Interviewer: The target is a 2Fe-2S ferredoxin-type domain-containing protein from Pseudomonadota, with this sequence: MARLPKSHRLTIANARQTIDCAANQTILEAAIAAGIDYPYACATGNCGTCTSRLDFGKVTLLPRNDACLSPQQIKARQTLACRARPRSDLTVTWLSRAER

The starting design is a 93-residue minibinder: GIEVKEYKNAIIASVNLPGYGEVKVIAPKKYKDLVVKEAEKFKKADPASFEKMAKSPELYERAMKAYAYANENGEASPEAIKFQFLNNVLLRR

This is the structural model for those sequences.
């Protein structure tokens, strides 16, 4: 049997949906593929529009502008959905500008 | 070539750029033609020019302004979409 990419459960609390997110997908990519209107603008980790709280789970972050995700935000378990790949099942809540 | 996958509210375009590998761009469906046009420009460009562009303070400032505007308004603009290509190639500030 050919090796299948790891897949994780991704719960997007704002959308009240749980979808599959492959280990080689970002949260944003999986949300778009599932038809969920996840907030984004730059999609490159440079604007912060996709900022989300990790309510549960762990991610690996792709290269991004460090100014868009401060140490304080990381300590508060915030991430960038456009740069985050799952390392476990995840629950995320996208954040408004005021909530970041 | 350029591979474009269309979804309910967005596209994800994958472009293999010589010297830089696969680049992915995410945009609203209404900007599909813009994404394809920009991808063709980057496919034809001299790869050395990307490094010069990535080090340009003027282009960096324009990109940051486009990103700030997009964040404030929650909406991708044509300018921000164009800068996805440069960012995915060389822009890492």
């Amino acid at each position: 049997m050919a090796r299948l990419p790891k897949s994780h459960r991704l719960t997007i609390a704002n959308a009240r949906q749980t979808i599959d997110c492959a280990a080689n997908q970002t949260i944003l990519e999986a949300a778009i593929a599932a038809g969920i209107d996840y907030p984004y603008a730059c999609a490159t980790g440079n604007c912060g529009t996709c900022t989300s709280r990790l309510d549960f789970g762990k991610v690996t972050l792709l290269p991004r502008n460090d100014a868009c995700l401060s140490p304080q935000q990381i300590k508060a378990r915030q991430t960038l959905a456009c740069r985050a790949r799952p390392r476990s099942d995840l629950t995320v809540t996208w954040l408004s500008r005021a909530e970041r | 070539g350029i591979e474009v996958k269309e979804y309910k509210n967005a596209i994800i375009a994958s472009v293999n750029l010589p010297g830089y590998g696969e680049v992915k761009v995410i945009a609203p469906k209404k900007y599909k033609d813009l994404v394809v046009k920009e991808a063709e420009k980057f496919k034809k460009a001299d790869p050395a020019s990307f490094e010069k562009m990535a080090k340009s303070p003027e282009l960096y400032e324009r990109a940051m302004k486009a990103y700030a505007y997009a964040n404030e308004n929650g909406e991708a603009s044509p300018e921000a979409i164009k800068f996805q290509f440069l960012n995915n190639v060389l822009l890492r500030r």

Where do they meet?

Designer: These structures and binding effects are all computed, with no experimental measurement behind them. Binder Y7, A10, I12 and I26 gather around I32 on a target helix, and binder K24 forms a salt bridge with target E29. The binder's third and fourth helices meet a cysteine-rich target loop, with Y67 against its C42 and N46, N71 against its C47, and Q84 and N87 against its T44.

Interviewer: What does the mutation R62E do?

Designer: Predicted binding is essentially unchanged. Binder position 62, in the third helix, has no steady target contact with either charge. The starting design remains the parent sequence.

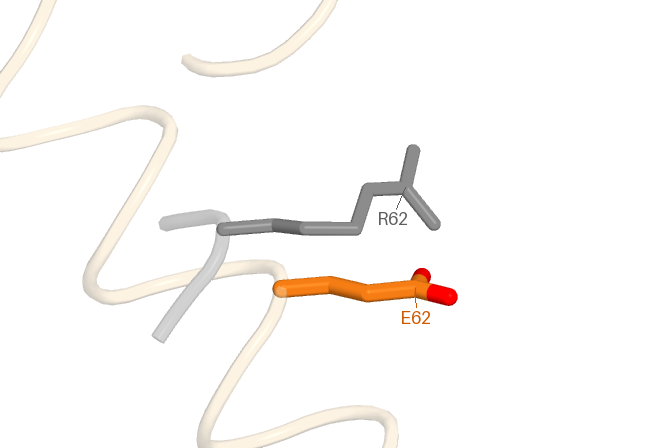
R62E, with no target residue near enough to draw; close-ups show old side chains in gray, new ones in orange and target residues in blue. Throughout, dashed lines are the polar contacts of just the one model drawn; only those that persist from model to model count as bonds in the text.

Interviewer: And N71K, in the same helix?

Designer: It comes out ahead in the prediction and becomes the parent sequence. Both residues rest against target C47. The asparagine's hydrogen bond to target R100 gives way to one from the binder backbone to target R97. Since that bond uses the backbone, the benefit may lie in how the helix sits rather than in lysine's charge.

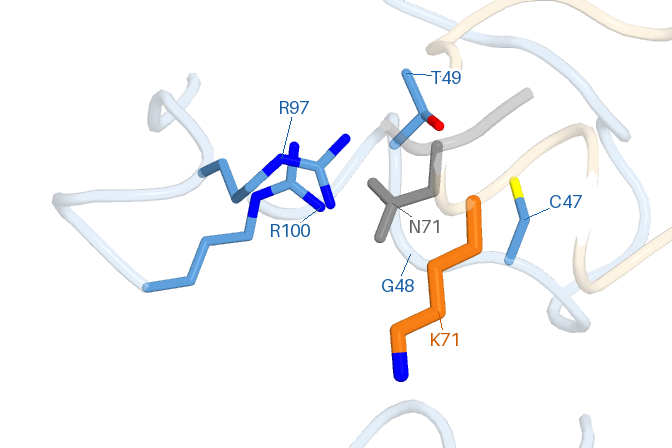
N71K with target C47, T49, R97 and R100.

Interviewer: How does A10I/N73D/Q84M fare?

Designer: Predicted binding is much weaker, and the variant has no reliable placement on the target. In the parent sequence, binder A10 touches target I32, binder N73 grazes target R97, and binder Q84 hydrogen-bonds to the target backbone at C42. Isoleucine might crowd the first spot, and methionine cannot replace glutamine's amide, but their effects cannot be separated.

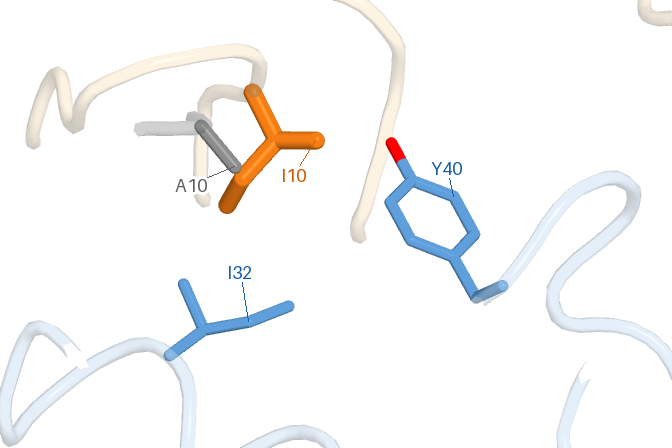
A10I with target I32 and Y40.

Interviewer: What about K71N/N73K/V89E?

Designer: The prediction is about level, so the parent sequence stays. The restored N71 keeps the backbone bond to target R97 and adds hydrogen bonds to target T49 and the C47 backbone, which suggests lysine itself is not essential. Binder K73 and E89 make no steady target contact. Binder A70 and A76 lose their packing on target C47 and A41, perhaps offsetting the new bonds.

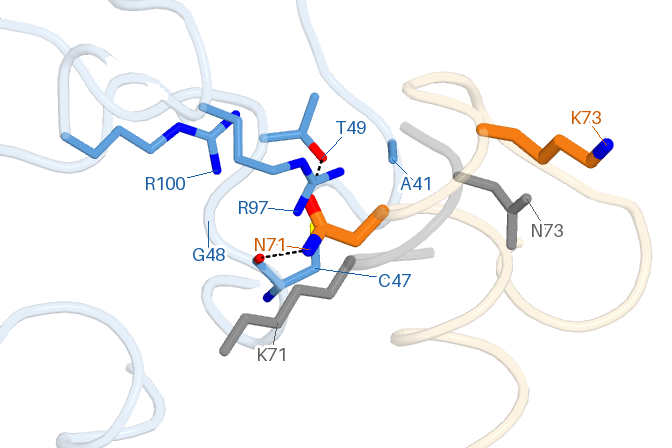
K71N/N73K with target C47, T49, R97 and R100.

Interviewer: What happens with I26P/Q84F/N87R?

Designer: This variant falls far behind in the prediction. Binder I26, on a strand, packs against target L28, I32, Y40 and A43. Proline loses Y40 and generally suits strands poorly. Binder F84 touches target C42 without glutamine's hydrogen bond, while binder R87 keeps the bond to target N46 but loses the one to the T44 backbone. Any of these losses could contribute.

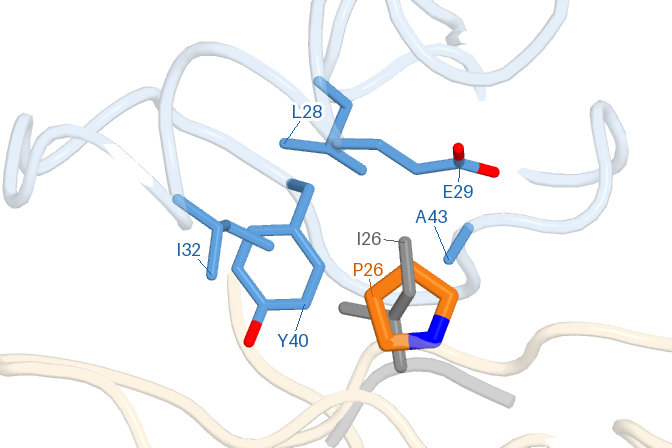
I26P with target L28, I32, Y40 and A43.

Interviewer: And A76S alone?

Designer: There is no appreciable change in predicted binding, and it is not kept. Alanine in this binder loop packs against target A41, whereas serine hydrogen-bonds to that residue's backbone. The nonpolar and polar contacts appear to be an even trade.

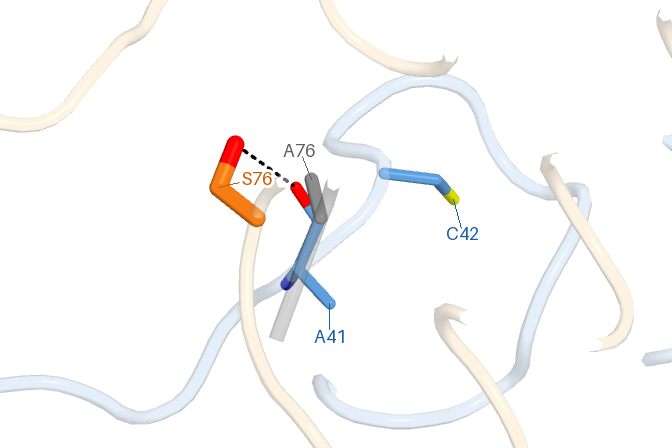
A76S with target A41 and C42.

Interviewer: How about I12L/Y67Q/A70Y?

Designer: Predicted binding is far weaker, and the binder shifts position. Its L12 loses isoleucine's contacts with target E29 and I32. Its Q67 leaves target C42 and N46 to hydrogen-bond with R97, R100 and the C47 backbone. Its Y70 lies against target P39, Y40 and T49, where alanine touched C47. The bulky ring may force the move, and the new bonds evidently do not compensate.

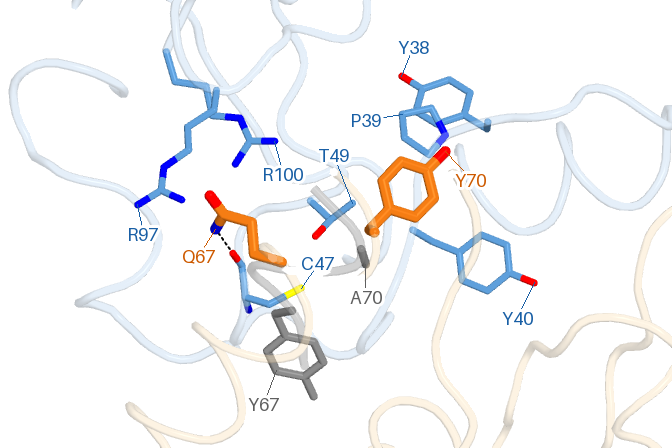
Y67Q/A70Y with target P39, Y40, C47, T49, R97 and R100, the old binder overlaid on the new pose.

Interviewer: What does N9M/A70L/Q84R give?

Designer: It comes out well behind in the prediction, with no trustworthy binding arrangement. In the parent sequence, binder N9 only brushes target G35, I36 and D37, while A70 and Q84 sit against the target's cysteine-rich loop. Larger side chains may not fit there, though that remains a guess without a dependable structure.

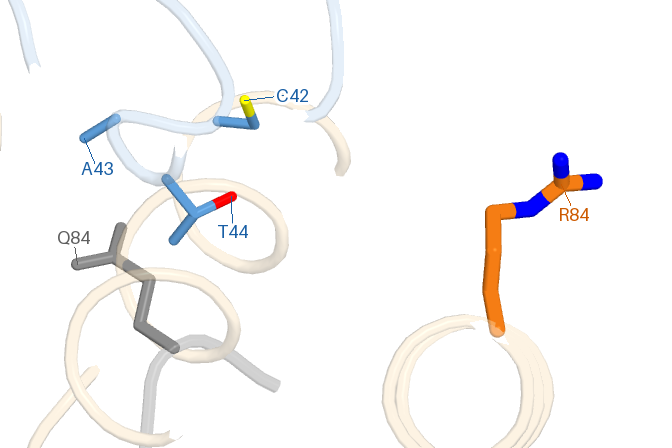
Q84R with target C42, A43 and T44, the variant overlaid on the earlier design's pose.

Interviewer: And V25I/A76P/A80N?

Designer: Predicted binding is stronger, and all three mutations enter the parent sequence. Binder P76 packs on target A41 as alanine did, and positions 25 and 80 have no steady target contact before or after. Elsewhere, binder E72 gains a salt bridge to target R97, while binder K71 leaves target C47. Proline may stiffen the loop in a useful shape, but no mutation can be credited alone.

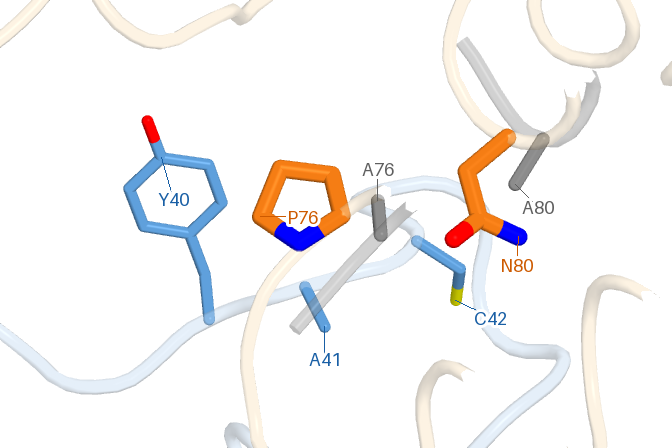
A76P/A80N with target Y40, A41 and C42.

Interviewer: Where does E72D/P76D/L91M land?

Designer: Far behind the parent sequence in the prediction. The shorter binder D72 hardly reaches target R97, losing both the salt bridge and the backbone bond. Binder D76 still touches target A41, but puts a charge beside a nonpolar residue. Binder M91, in the fourth helix, keeps leucine's contacts with target P63 and R64 but drops N65. The cost could be shared.

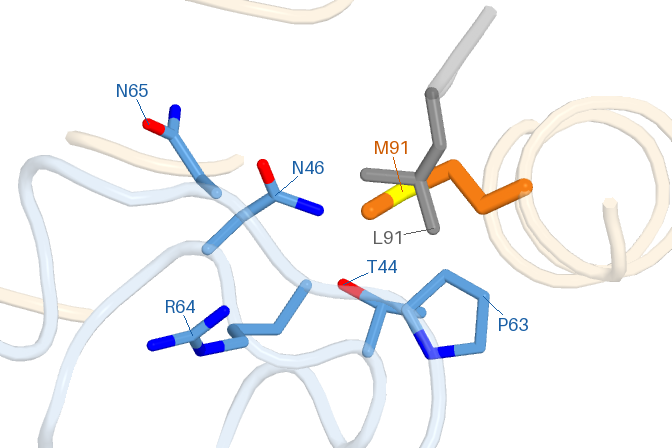
L91M with target P63, R64 and N65, the old binder overlaid on the new pose.

Interviewer: What is the result for P28W/K71Y/G74K?

Designer: A large weakening of predicted binding. Binder W28 packs on target Y40, as proline did. Binder Y71 meets target P39 and T49 but gives up the backbone bond to R97, and binder K74 loses glycine's faint contacts. Binder A70 and P76 also come away from target C47 and A41, so the added bulk may unseat this region.

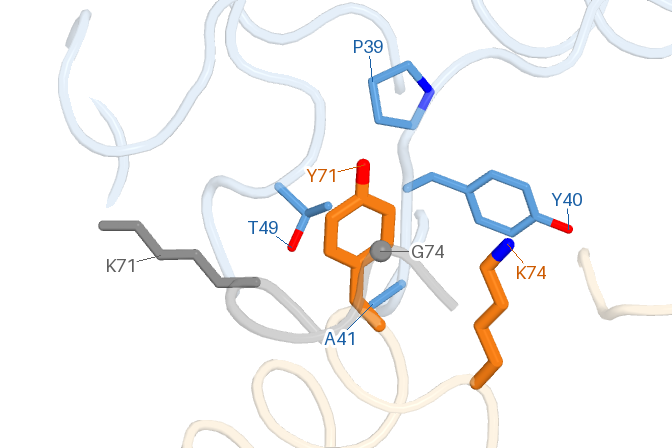
K71Y/G74K with target P39, Y40, A41 and T49, the old binder overlaid on the new pose.

Interviewer: And A10G/Y67M/N88E?

Designer: The prediction puts it a long way behind. Binder G10 lacks alanine's methyl group and only skims target I32, which binder I26 also leaves. Binder M67 keeps target N46 but loses the tyrosine's contact with C42. Binder E88 gains a salt bridge to target R83, apparently too little to repay the lost packing.

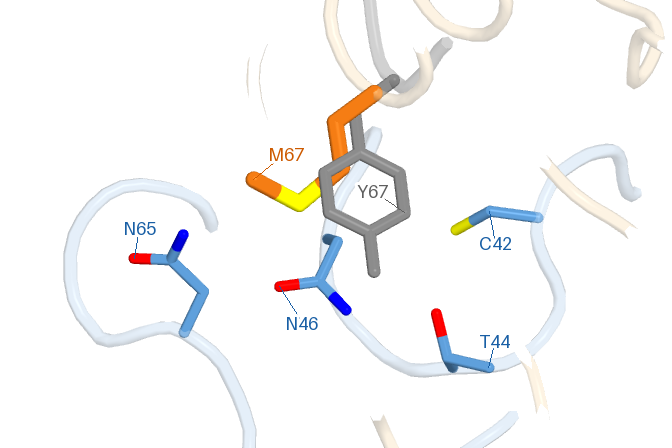
Y67M with target C42, T44, N46 and N65.

Interviewer: What does K8R do by itself?

Designer: Predicted binding is weaker, so lysine stays. Arginine in this binder loop still packs on target G35 and adds a hydrogen bond to its backbone. Farther away, binder E72 loses its salt bridge to target R97 and binder K71 regains target C47. The local contacts do not explain the decline.

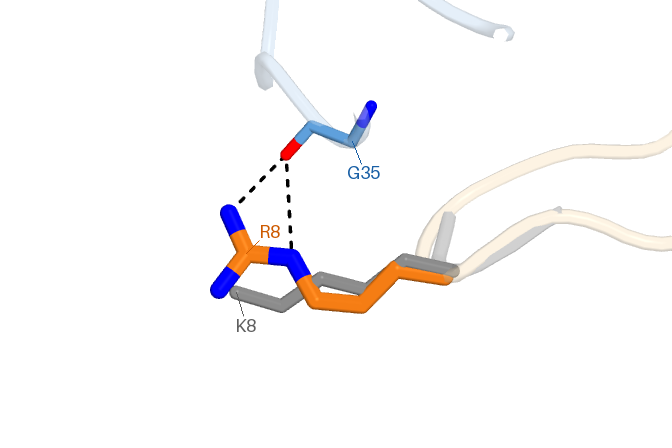
K8R with target G35.

Interviewer: How does K8G/P28K/L91Q compare?

Designer: Its predicted binding is much weaker. Binder G8 loses target G35, and binder K28 scarcely touches target Y40, where proline packed. Binder Q91 hydrogen-bonds to target R83 and the P63 backbone but gives up leucine's contacts with R64 and N65. Reduced packing at these separate spots plausibly outweighs the polar gains.

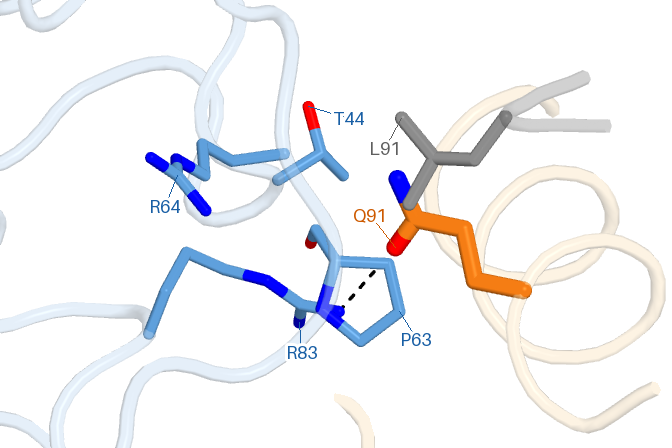
L91Q with target P63, R64 and R83, the old binder overlaid on the new pose.

Interviewer: What about N9F/Y67F/N87A?

Designer: That variant comes out behind in the prediction. Binder F67 retains tyrosine's packing on target C42 and N46. Binder F9 spreads over target G35, I36 and D37 but loses asparagine's bond to the G35 backbone. Binder A87 still touches target T44 but cannot hydrogen-bond to its backbone or to N46. The missing amides seem likelier causes than the missing hydroxyl.

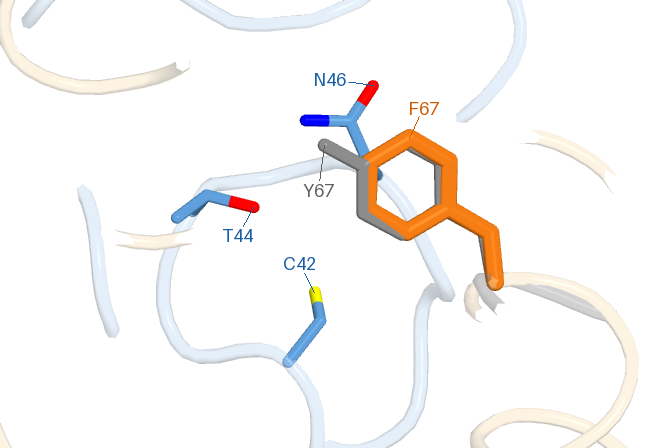
Y67F with target C42, T44 and N46.

Interviewer: And P18K/G74Q/F83M?

Designer: Predicted binding is stronger, making this the parent sequence. Where glycine barely met the target, binder Q74 packs against target T49 and R97 and hydrogen-bonds to R100. Binder P76 gains target Y40 and binder N80 gains target C42, although the E72 salt bridge goes. Binder positions 18 and 83 remain without steady contacts. Glutamine's reach and uncharged amide seem suited to the target's arginines, but its contribution is not isolated.

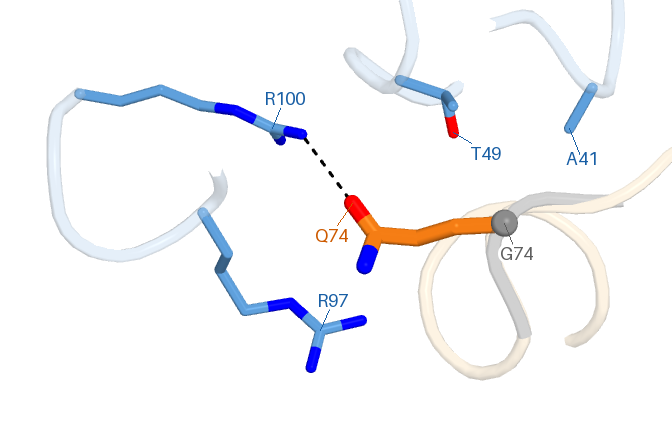
G74Q with target T49, R97 and R100.

Interviewer: What does E72R do?

Designer: The prediction hardly moves, so glutamate stays. Either binder residue hydrogen-bonds to target R97 through its backbone, which may explain why reversing the charge is tolerated. Binder N80 loses target C42 with no evident cost.

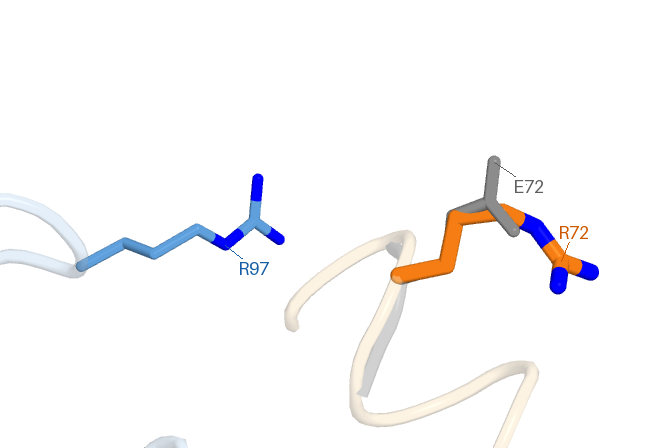
E72R with target R97.

Interviewer: Which design is best overall?

Designer: The one carrying P18K/V25I/N71K/G74Q/A76P/A80N/F83M. Its predicted binding is much stronger than the starting design's, and its interface is modelled with confidence.

Its sequence is: GIEVKEYKNAIIASVNLKGYGEVKIIAPKKYKDLVVKEAEKFKKADPASFEKMAKSPELYERAMKAYAYAKENQEPSPENIKMQFLNNVLLRR

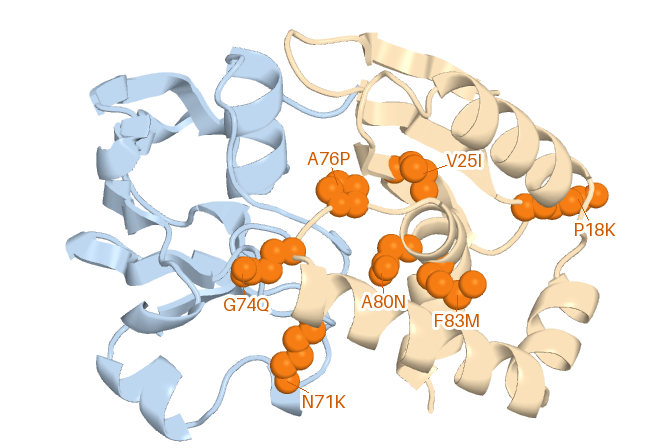
The final complex, with the target in pale blue, the binder in pale orange and side chains that differ from the start as orange spheres.

Interviewer: What does this target want from a binder?

Designer: The predictions favor nonpolar cover around target I32, supplied by binder Y7, A10, I12 and I26, with binder K24 pairing with target E29 and lysine rather than arginine at binder position 8.

Along the target's cysteine-rich loop, they favor an aromatic ring at binder position 67, a small residue at 70, a compact one such as proline at 76, and amides at 84 and 87. Binder L91 covers target P63 and R64. Near target R97 and R100, the favored design has backbone hydrogen bonds from positions 71 and 72 and a glutamine at 74.

The changes to avoid appear to be added bulk at binder positions 70 and 71, proline in the contacting strand, loss of the amide at 84, and trading packing for extra polar bonds. Most of these come from combined mutations, so they remain inferences about individual positions.